# Side-chain swaps in an antibody Fv against an Oceanospirillaceae integrase

The target is a site-specific integrase from Oceanospirillaceae, possibly just one domain of it. The site is a surface of helices and adjoining loops, with both polar and hydrophobic side chains.

Target: MSSPFIQALRDHMRARHYSKRTEKTYIYWTIFYIRFNNLSHPNDLSSRDIVRFLEYLVVERNVTASTQKTALNALIYLHRQFLGWDEAQLQLGAFRRASKPKNSPLYCPVMKSKQYFAIYRESTCYAHT

Starting Fv: VH: QVQLVQSGAEVKKPGASVKVSCKASGYNSNLRTTSWVRQAPGQGLEWMGVIFGPTNITYAQKLQGRVTMTTDTSTSTAYMELRSLRSDDTAVYYCARLHLDSMGVWGQGTTVTVSS VL: DIQMTQSPSSLSASVGDRVTITCRASEDIEDELSWYQQKPGKAPKLLIYAAERLFTGVPSRFSGSGSGTDFTLTISSLQPEDFATYYCQQDYKWFTFGQGTKLEIK

In silico complex, binder last:
């Protein structure tokens, strides 16, 4: 198992009884976020960097609303639960939401922690056109 | 800029315990990701353990059972306690905040001397 | 545990020299290697992480290279302030430091 940081994150989720599917998803988004920030430790970044990443997913990667929500949930877990950031440190504010949903845009303005999961749906929106 | 300030030097007898503190200050002073490293006189660096989060602590196998590492988030302070001290525990003890899995910011060190 | 072996144990060099220090891992650690500089009486400082990435504020005369088991720290033009002991550290399977390389300026 590579990287003590990632192993510790896995162990933390397992101790809280998260499913293996959720574990793999959260690890994926955590690694992607770290790579997006040139291998910077999340504790050296700010909530603005989280917003930048989530907006990058929409603007540059054209992800679905479900995918962006999953990434948000993963990053909330990483910062809030694992790293112990408080609510003041993790104030994201408004940010650009994905508009490619299976549902109406009325669901997009409020990002809630839901059990929606979509690790790799790169063809999800294109496959249905 | 995060700065780490450690507690002062300690002199202990064999069999005693020592508790070293490491206080973070400055921007983003969270110590949820902290490692402890010691260095015996004239020797290299020896990893002691790591805290990746409030409930995720791993100790070096050599020290398992003798060391306890904790954090107090309200004061941005990490602690390392080493019990049943021996003369070969004489060292400078460092705390470090991680940059991922690399030790990016270090405390100034705390000298612990164990002598009979 | 993964063993980290540095070479040489010590060396002397002149200001302006190109200096190379090596670190060998006992098993493949990919790019999970860091380099530290420690001056006498001071805490170590991170120079290089992820084998080749320069840490913030580190002079560009420092560079790292390698992957797998063999890694190199290079100082392209040695300065007087580079007198120190250098440590490598793997972070593939927990943490292990090399024994150190003492660099003395002639």

Numbering is sequential along each chain. All structures and binding outcomes here are computed, not measured. Each mutant is made from, and compared with, the best design so far.

## 1. Heavy-chain R32V + L100Q

These swaps remove a charge from CDR-H1 and make a CDR-H3 position polar. The starting design has no reliable pose, so neither Arg32 nor Leu100 has assignable contacts. The pair is predicted to impair binding and is dropped. The pose stays uncertain, and the two effects cannot be separated.

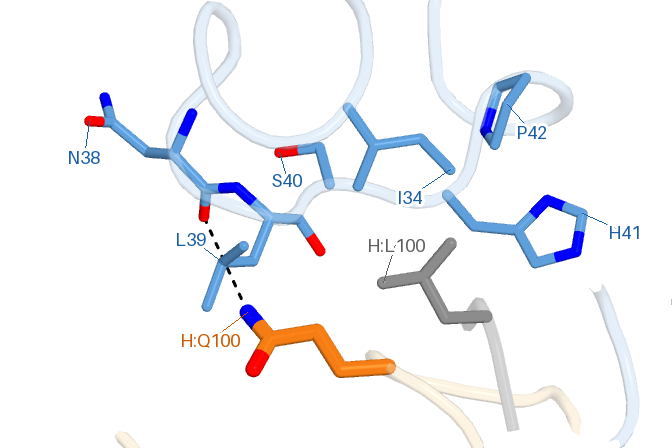
Heavy-chain L100Q with target Ile34 and Asn38 to Pro42; in all close-ups the old side chain is gray, the new one orange and target residues blue. Dashes in these pictures mark polar contacts in a single prediction; the discussion ignores those that don't recur across predictions.

## 2. Heavy-chain T33R

A long, positive arginine replaces Thr33 of CDR-H1, whose contacts are likewise undefined. Predicted affinity decreases. With no dependable pose to explain why, the starting design is retained.

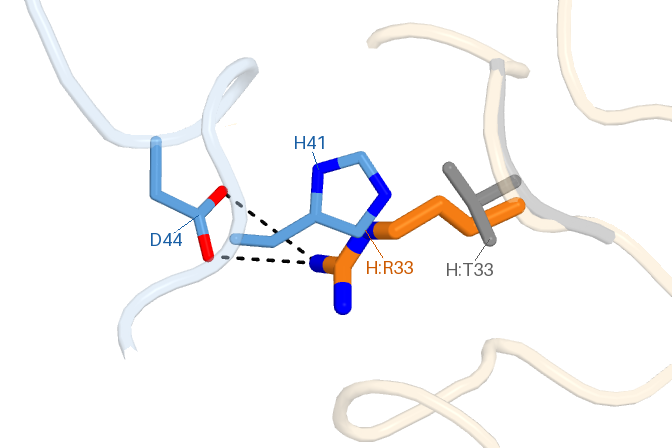
Heavy-chain T33R with target His41 and Asp44, the old binder laid onto the new pose.

## 3. Heavy-chain R97Y

Arg97, at the base of CDR-H3 and without an established partner, becomes a neutral aromatic. The swap is predicted to be deleterious and is discarded. Placement remains too uncertain to suggest a cause.

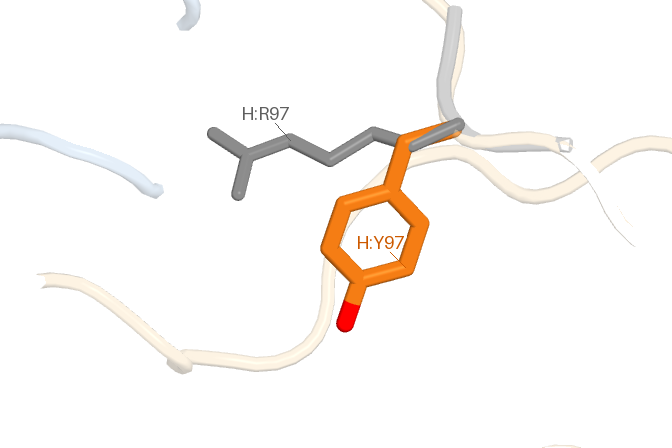
Heavy-chain R97Y, the old binder laid onto the new pose, with no target residue close enough to draw.

## 4. Heavy-chain N30D + T58Y

This mutant adds a negative charge to CDR-H1 and an aromatic ring to CDR-H2, at positions with no defined contacts yet. It is predicted to improve binding, and both swaps are carried forward.

A credible pose emerges, in which Tyr58 packs against target Ala8 and hydrogen-bonds to target Asp11, while Asp30 makes no consistent contact. Tyrosine plausibly suits these neighbors on one helix turn, although this mutant alone cannot divide the credit.

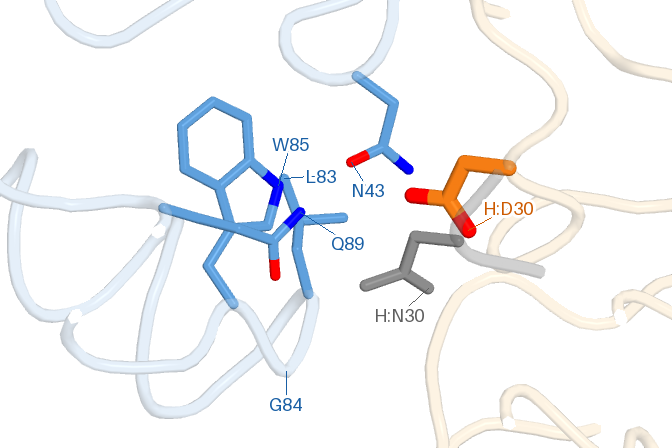
Heavy-chain N30D with target Asn43, Leu83, Gly84, Trp85 and Gln89.

## 5. Heavy-chain F52M

Phe52 of CDR-H2 rests on target Pro4, Phe5, Ala8 and Phe82. Replacing it with methionine is predicted to boost binding, making this the best design so far.

Met52 keeps these partners except Phe82. Heavy-chain Asn28 gains a hydrogen bond to target Asp44 and heavy-chain Asp101 meets target Ser3, while heavy-chain Arg32 stops packing on target Gly84. A flexible hydrophobe may let the loops settle better than a rigid ring does.

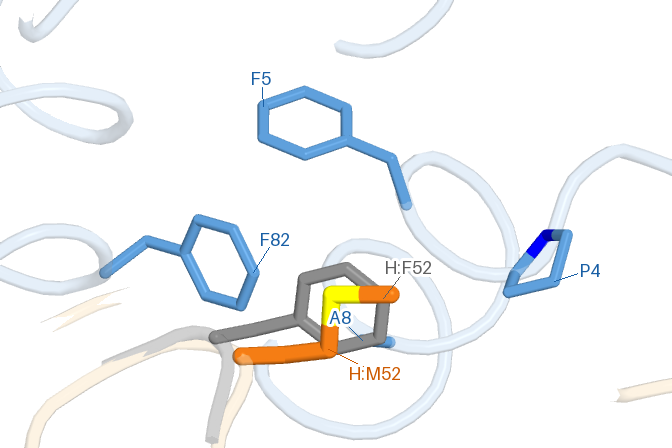
Heavy-chain F52M with target Pro4, Phe5, Ala8 and Phe82.

## 6. Light-chain W94K

Trp94 of CDR-L3 lies against target Pro4. With lysine here, predicted affinity decreases sharply, and the swap is rejected. The pose becomes unreliable. Aromatic faces stack well on proline, and a charged, flexible chain is probably a poor substitute.

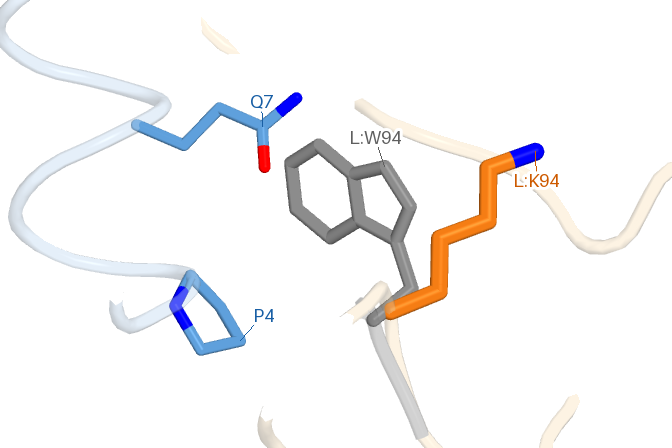
Light-chain W94K with target Pro4 and Gln7, the mutant laid onto the earlier design's pose.

## 7. Heavy-chain N28W

Asn28 of CDR-H1 hydrogen-bonds to target Asp44. A bulky tryptophan in its place is predicted to diminish binding, so asparagine stays.

Trp28 packs against target Trp85 and Gln89 instead. Heavy-chain Asn56 loses target Phe82, and heavy-chain Asp101 loses target Ser3. The new packing apparently does not repay the lost hydrogen bond and contacts.

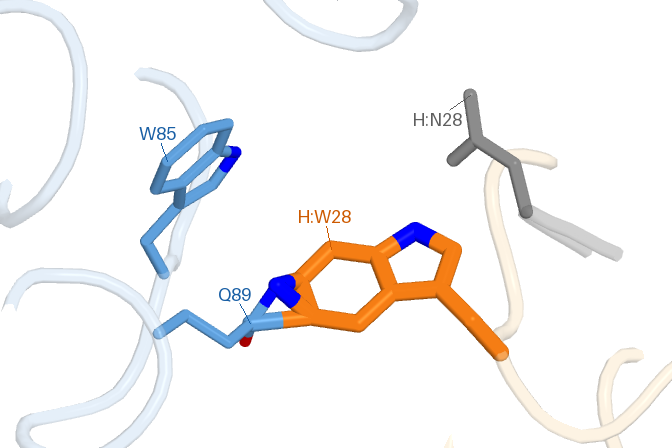
Heavy-chain N28W with target Trp85 and Gln89, the old binder laid onto the new pose.

## 8. Heavy-chain Y58I

Tyr58, which engages target Ala8 and Asp11, becomes a branched aliphatic residue. The swap is predicted to be strongly deleterious and is not kept. No convincing pose remains. Isoleucine is shorter and has no hydroxyl, suggesting that hydrophobicity alone is insufficient here.

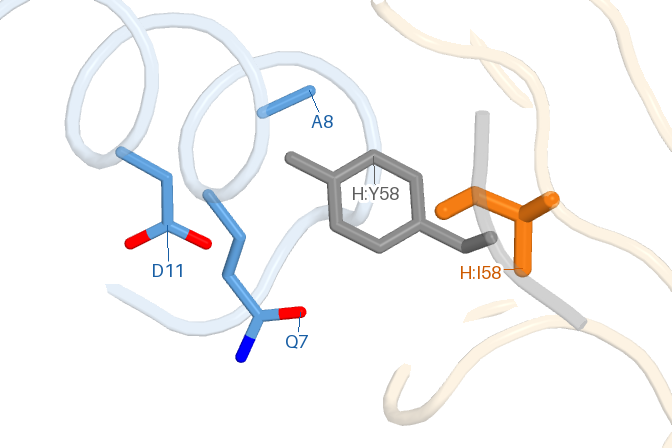
Heavy-chain Y58I with target Gln7, Ala8 and Asp11.

## 9. Heavy-chain Y58T

The same tyrosine, on target Ala8 and Asp11, reverts to the starting threonine. This is predicted to impair binding severely, and Tyr58 is retained.

Thr58 makes no consistent contact. Heavy-chain Asn56 shifts from target His12 to Ala8, and among other rearrangements heavy-chain Thr33 loses its hydrogen bond to target His41. Threonine's hydroxyl probably cannot reach Asp11. Because Asp30 is still present, this reversion isolates a contribution from the tyrosine added in mutant 4.

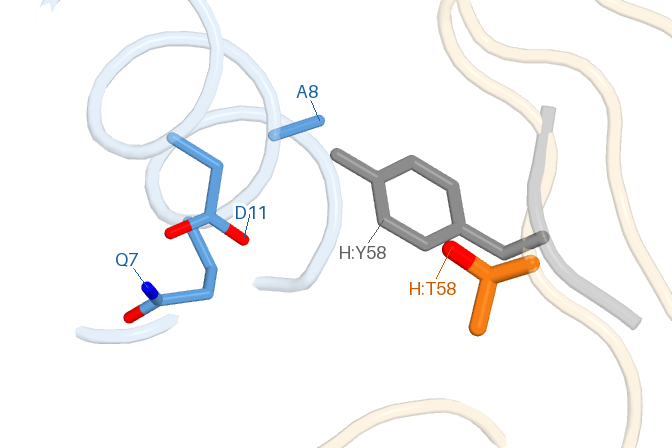
Heavy-chain Y58T with target Gln7, Ala8 and Asp11.

## 10. Light-chain F95I

Phe95 of CDR-L3 also packs against target Pro4. Isoleucine here is predicted to diminish binding greatly and is set aside. The mutant lacks a trustworthy pose. Together with W94K, this suggests that Pro4 is best covered by two aromatic rings.

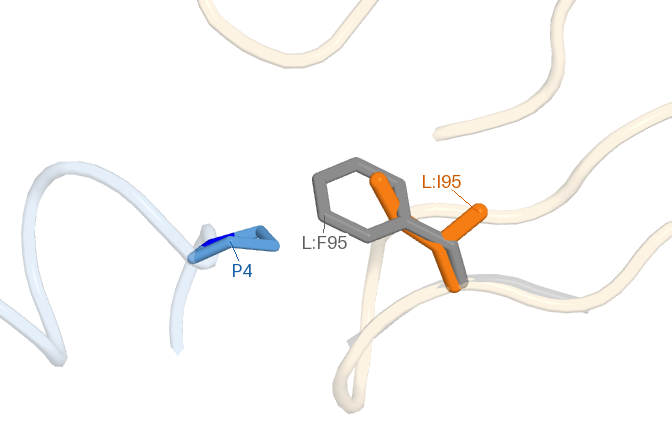
Light-chain F95I with target Pro4, the mutant laid onto the earlier design's pose.

## 11. Light-chain E32D

Glu32 of CDR-L1 only grazes target Ser3, and aspartate shortens it while preserving the charge. The swap is predicted to be neutral and is not adopted.

Asp32 brushes target Ser2 instead. Heavy-chain Arg32 and Leu100 gain packing on target Gly84 and Tyr116, respectively, while heavy-chain Asn28 and Asp101 lose target Asp44 and Ser3. These shifts may cancel, and the position itself seems peripheral.

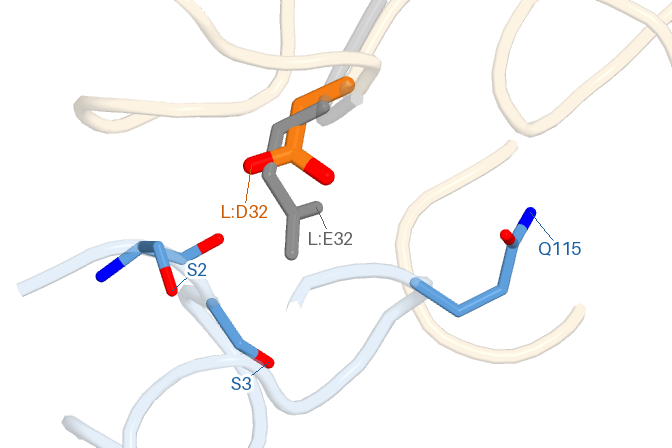
Light-chain E32D with target Ser2, Ser3 and Gln115.

## 12. Heavy-chain P54V

Pro54 of CDR-H2 sits against target Leu83 and Gly84. With valine, predicted affinity increases, and the mutant becomes the best design so far.

Val54 still packs on Leu83 and forms a backbone-to-backbone hydrogen bond with target Phe82. Unlike proline, valine has a backbone NH and allows more freedom in the loop, either of which could enable this bond. The gain comes despite heavy-chain Arg32, Thr33 and Thr55 losing hydrogen bonds to target Gly84, His41 and His12, respectively.

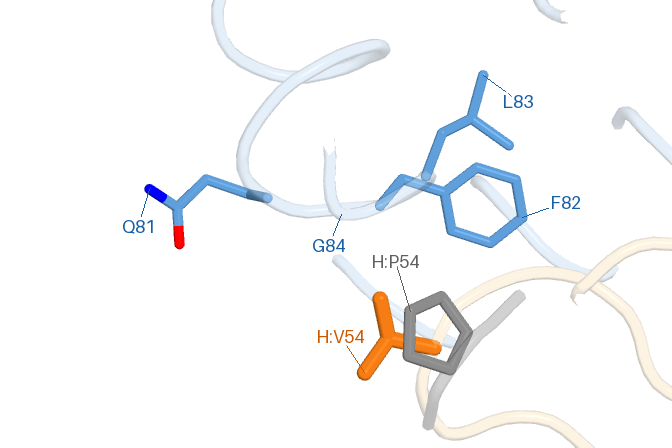
Heavy-chain P54V with target Gln81, Phe82, Leu83 and Gly84.

## 13. Heavy-chain Y58E

Glutamate replaces the tyrosine that contacts target Ala8 and Asp11. Predicted affinity decreases steeply, so the swap is discarded. The pose is again uncertain. Repulsion from Asp11 may contribute, but the uncharged replacements also fare badly, pointing to loss of the ring and its well-placed hydroxyl as the shared cause.

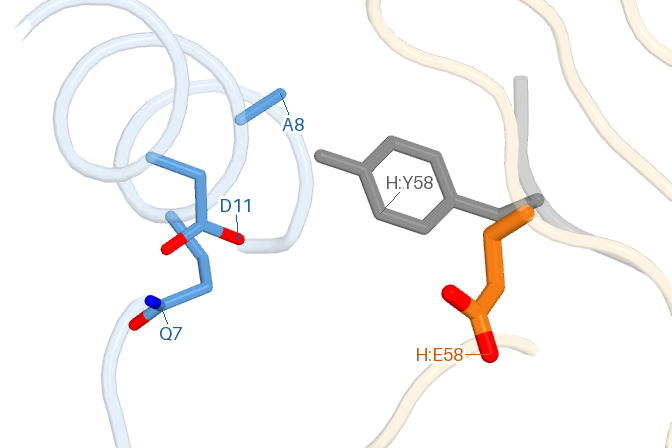
Heavy-chain Y58E with target Gln7, Ala8 and Asp11.

## 14. Heavy-chain N56F

Asn56 of CDR-H2 lightly touches target Ala8, Asp11, His12 and Phe82. Phenylalanine is predicted to be highly deleterious here and is not carried forward.

Phe56 packs against Ala8 and Asp11, and heavy-chain Tyr58 loses both. The new ring appears to displace the tyrosine without replacing its hydrogen bond. Added contacts elsewhere, including heavy-chain Leu100 on target Phe5, do not seem to compensate.

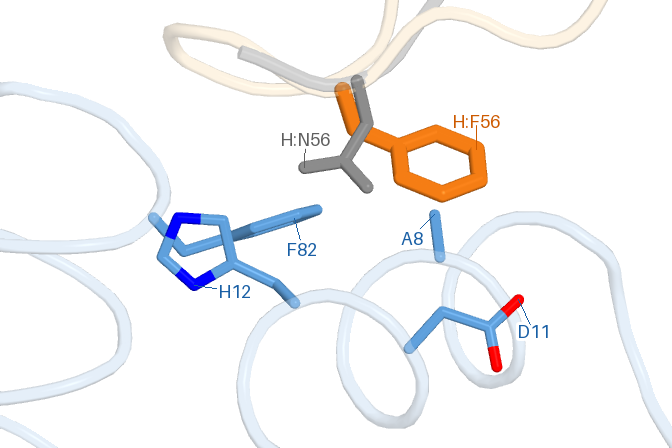
Heavy-chain N56F with target Ala8, Asp11, His12 and Phe82.

## 15. Heavy-chain T33R

The swap from mutant 2 returns in a design where Thr33 packs against target His41. It is predicted to boost binding greatly and is kept.

Arg33 maintains that packing and forms a salt bridge with target Asp44. Heavy-chain Asn56 also hydrogen-bonds to the backbone of target Ala8, heavy-chain Leu100 reaches target Phe5, and light-chain Lys93 meets target Met1. The contrast with mutant 2 suggests that arginine helps only once other residues hold it near its acidic partner.

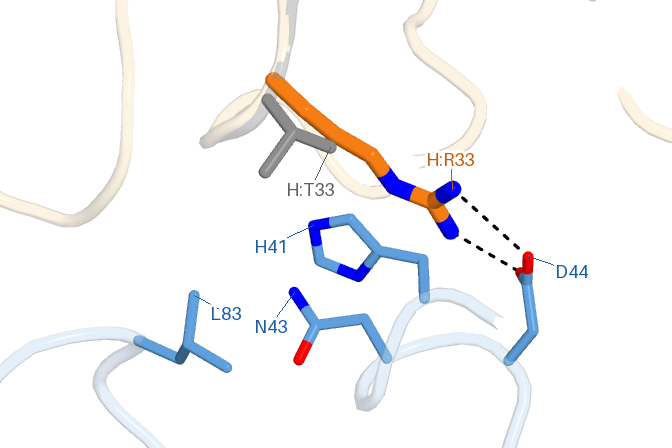
Heavy-chain T33R with target His41, Asn43, Asp44 and Leu83.

## Final design and target preferences

The best design overall is mutant 15, carrying heavy-chain N30D + T33R + F52M + P54V + T58Y. It has a confidently modelled interface and is predicted to bind far better than the start.

Final Fv: VH: QVQLVQSGAEVKKPGASVKVSCKASGYNSDLRRTSWVRQAPGQGLEWMGVIMGVTNIYYAQKLQGRVTMTTDTSTSTAYMELRSLRSDDTAVYYCARLHLDSMGVWGQGTTVTVSS VL: DIQMTQSPSSLSASVGDRVTITCRASEDIEDELSWYQQKPGKAPKLLIYAAERLFTGVPSRFSGSGSGTDFTLTISSLQPEDFATYYCQQDYKWFTFGQGTKLEIK

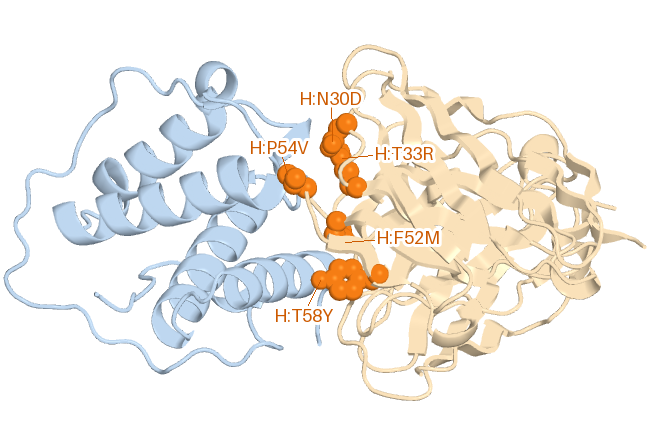
The final complex, with the target pale blue, the binder pale orange and side chains that differ from the start as orange spheres.

On the target's first helix, the predictions favor aromatic light-chain Trp94 and Phe95 over Pro4, flexible heavy-chain Met52 against Pro4, Phe5 and Ala8, and heavy-chain Tyr58 spanning Ala8 and Asp11. At target Phe82 and Leu83, they favor heavy-chain Val54, a small hydrophobe with its backbone free to hydrogen-bond.

Around target Asp44, they favor positive and polar partners: heavy-chain Arg33 and Arg97 form salt bridges, and Asn28 a hydrogen bond. Nearby, heavy-chain Asp30 hydrogen-bonds to target Asn43, and Leu100 packs among target Phe5, Ile34 and Leu39 to His41, though neither position is tested alone.

The predictions argue against removing the rings at light-chain 94 and 95 or heavy-chain 58, and against adding bulky aromatics at heavy-chain 28 or 56, where new packing comes at the cost of existing hydrogen bonds.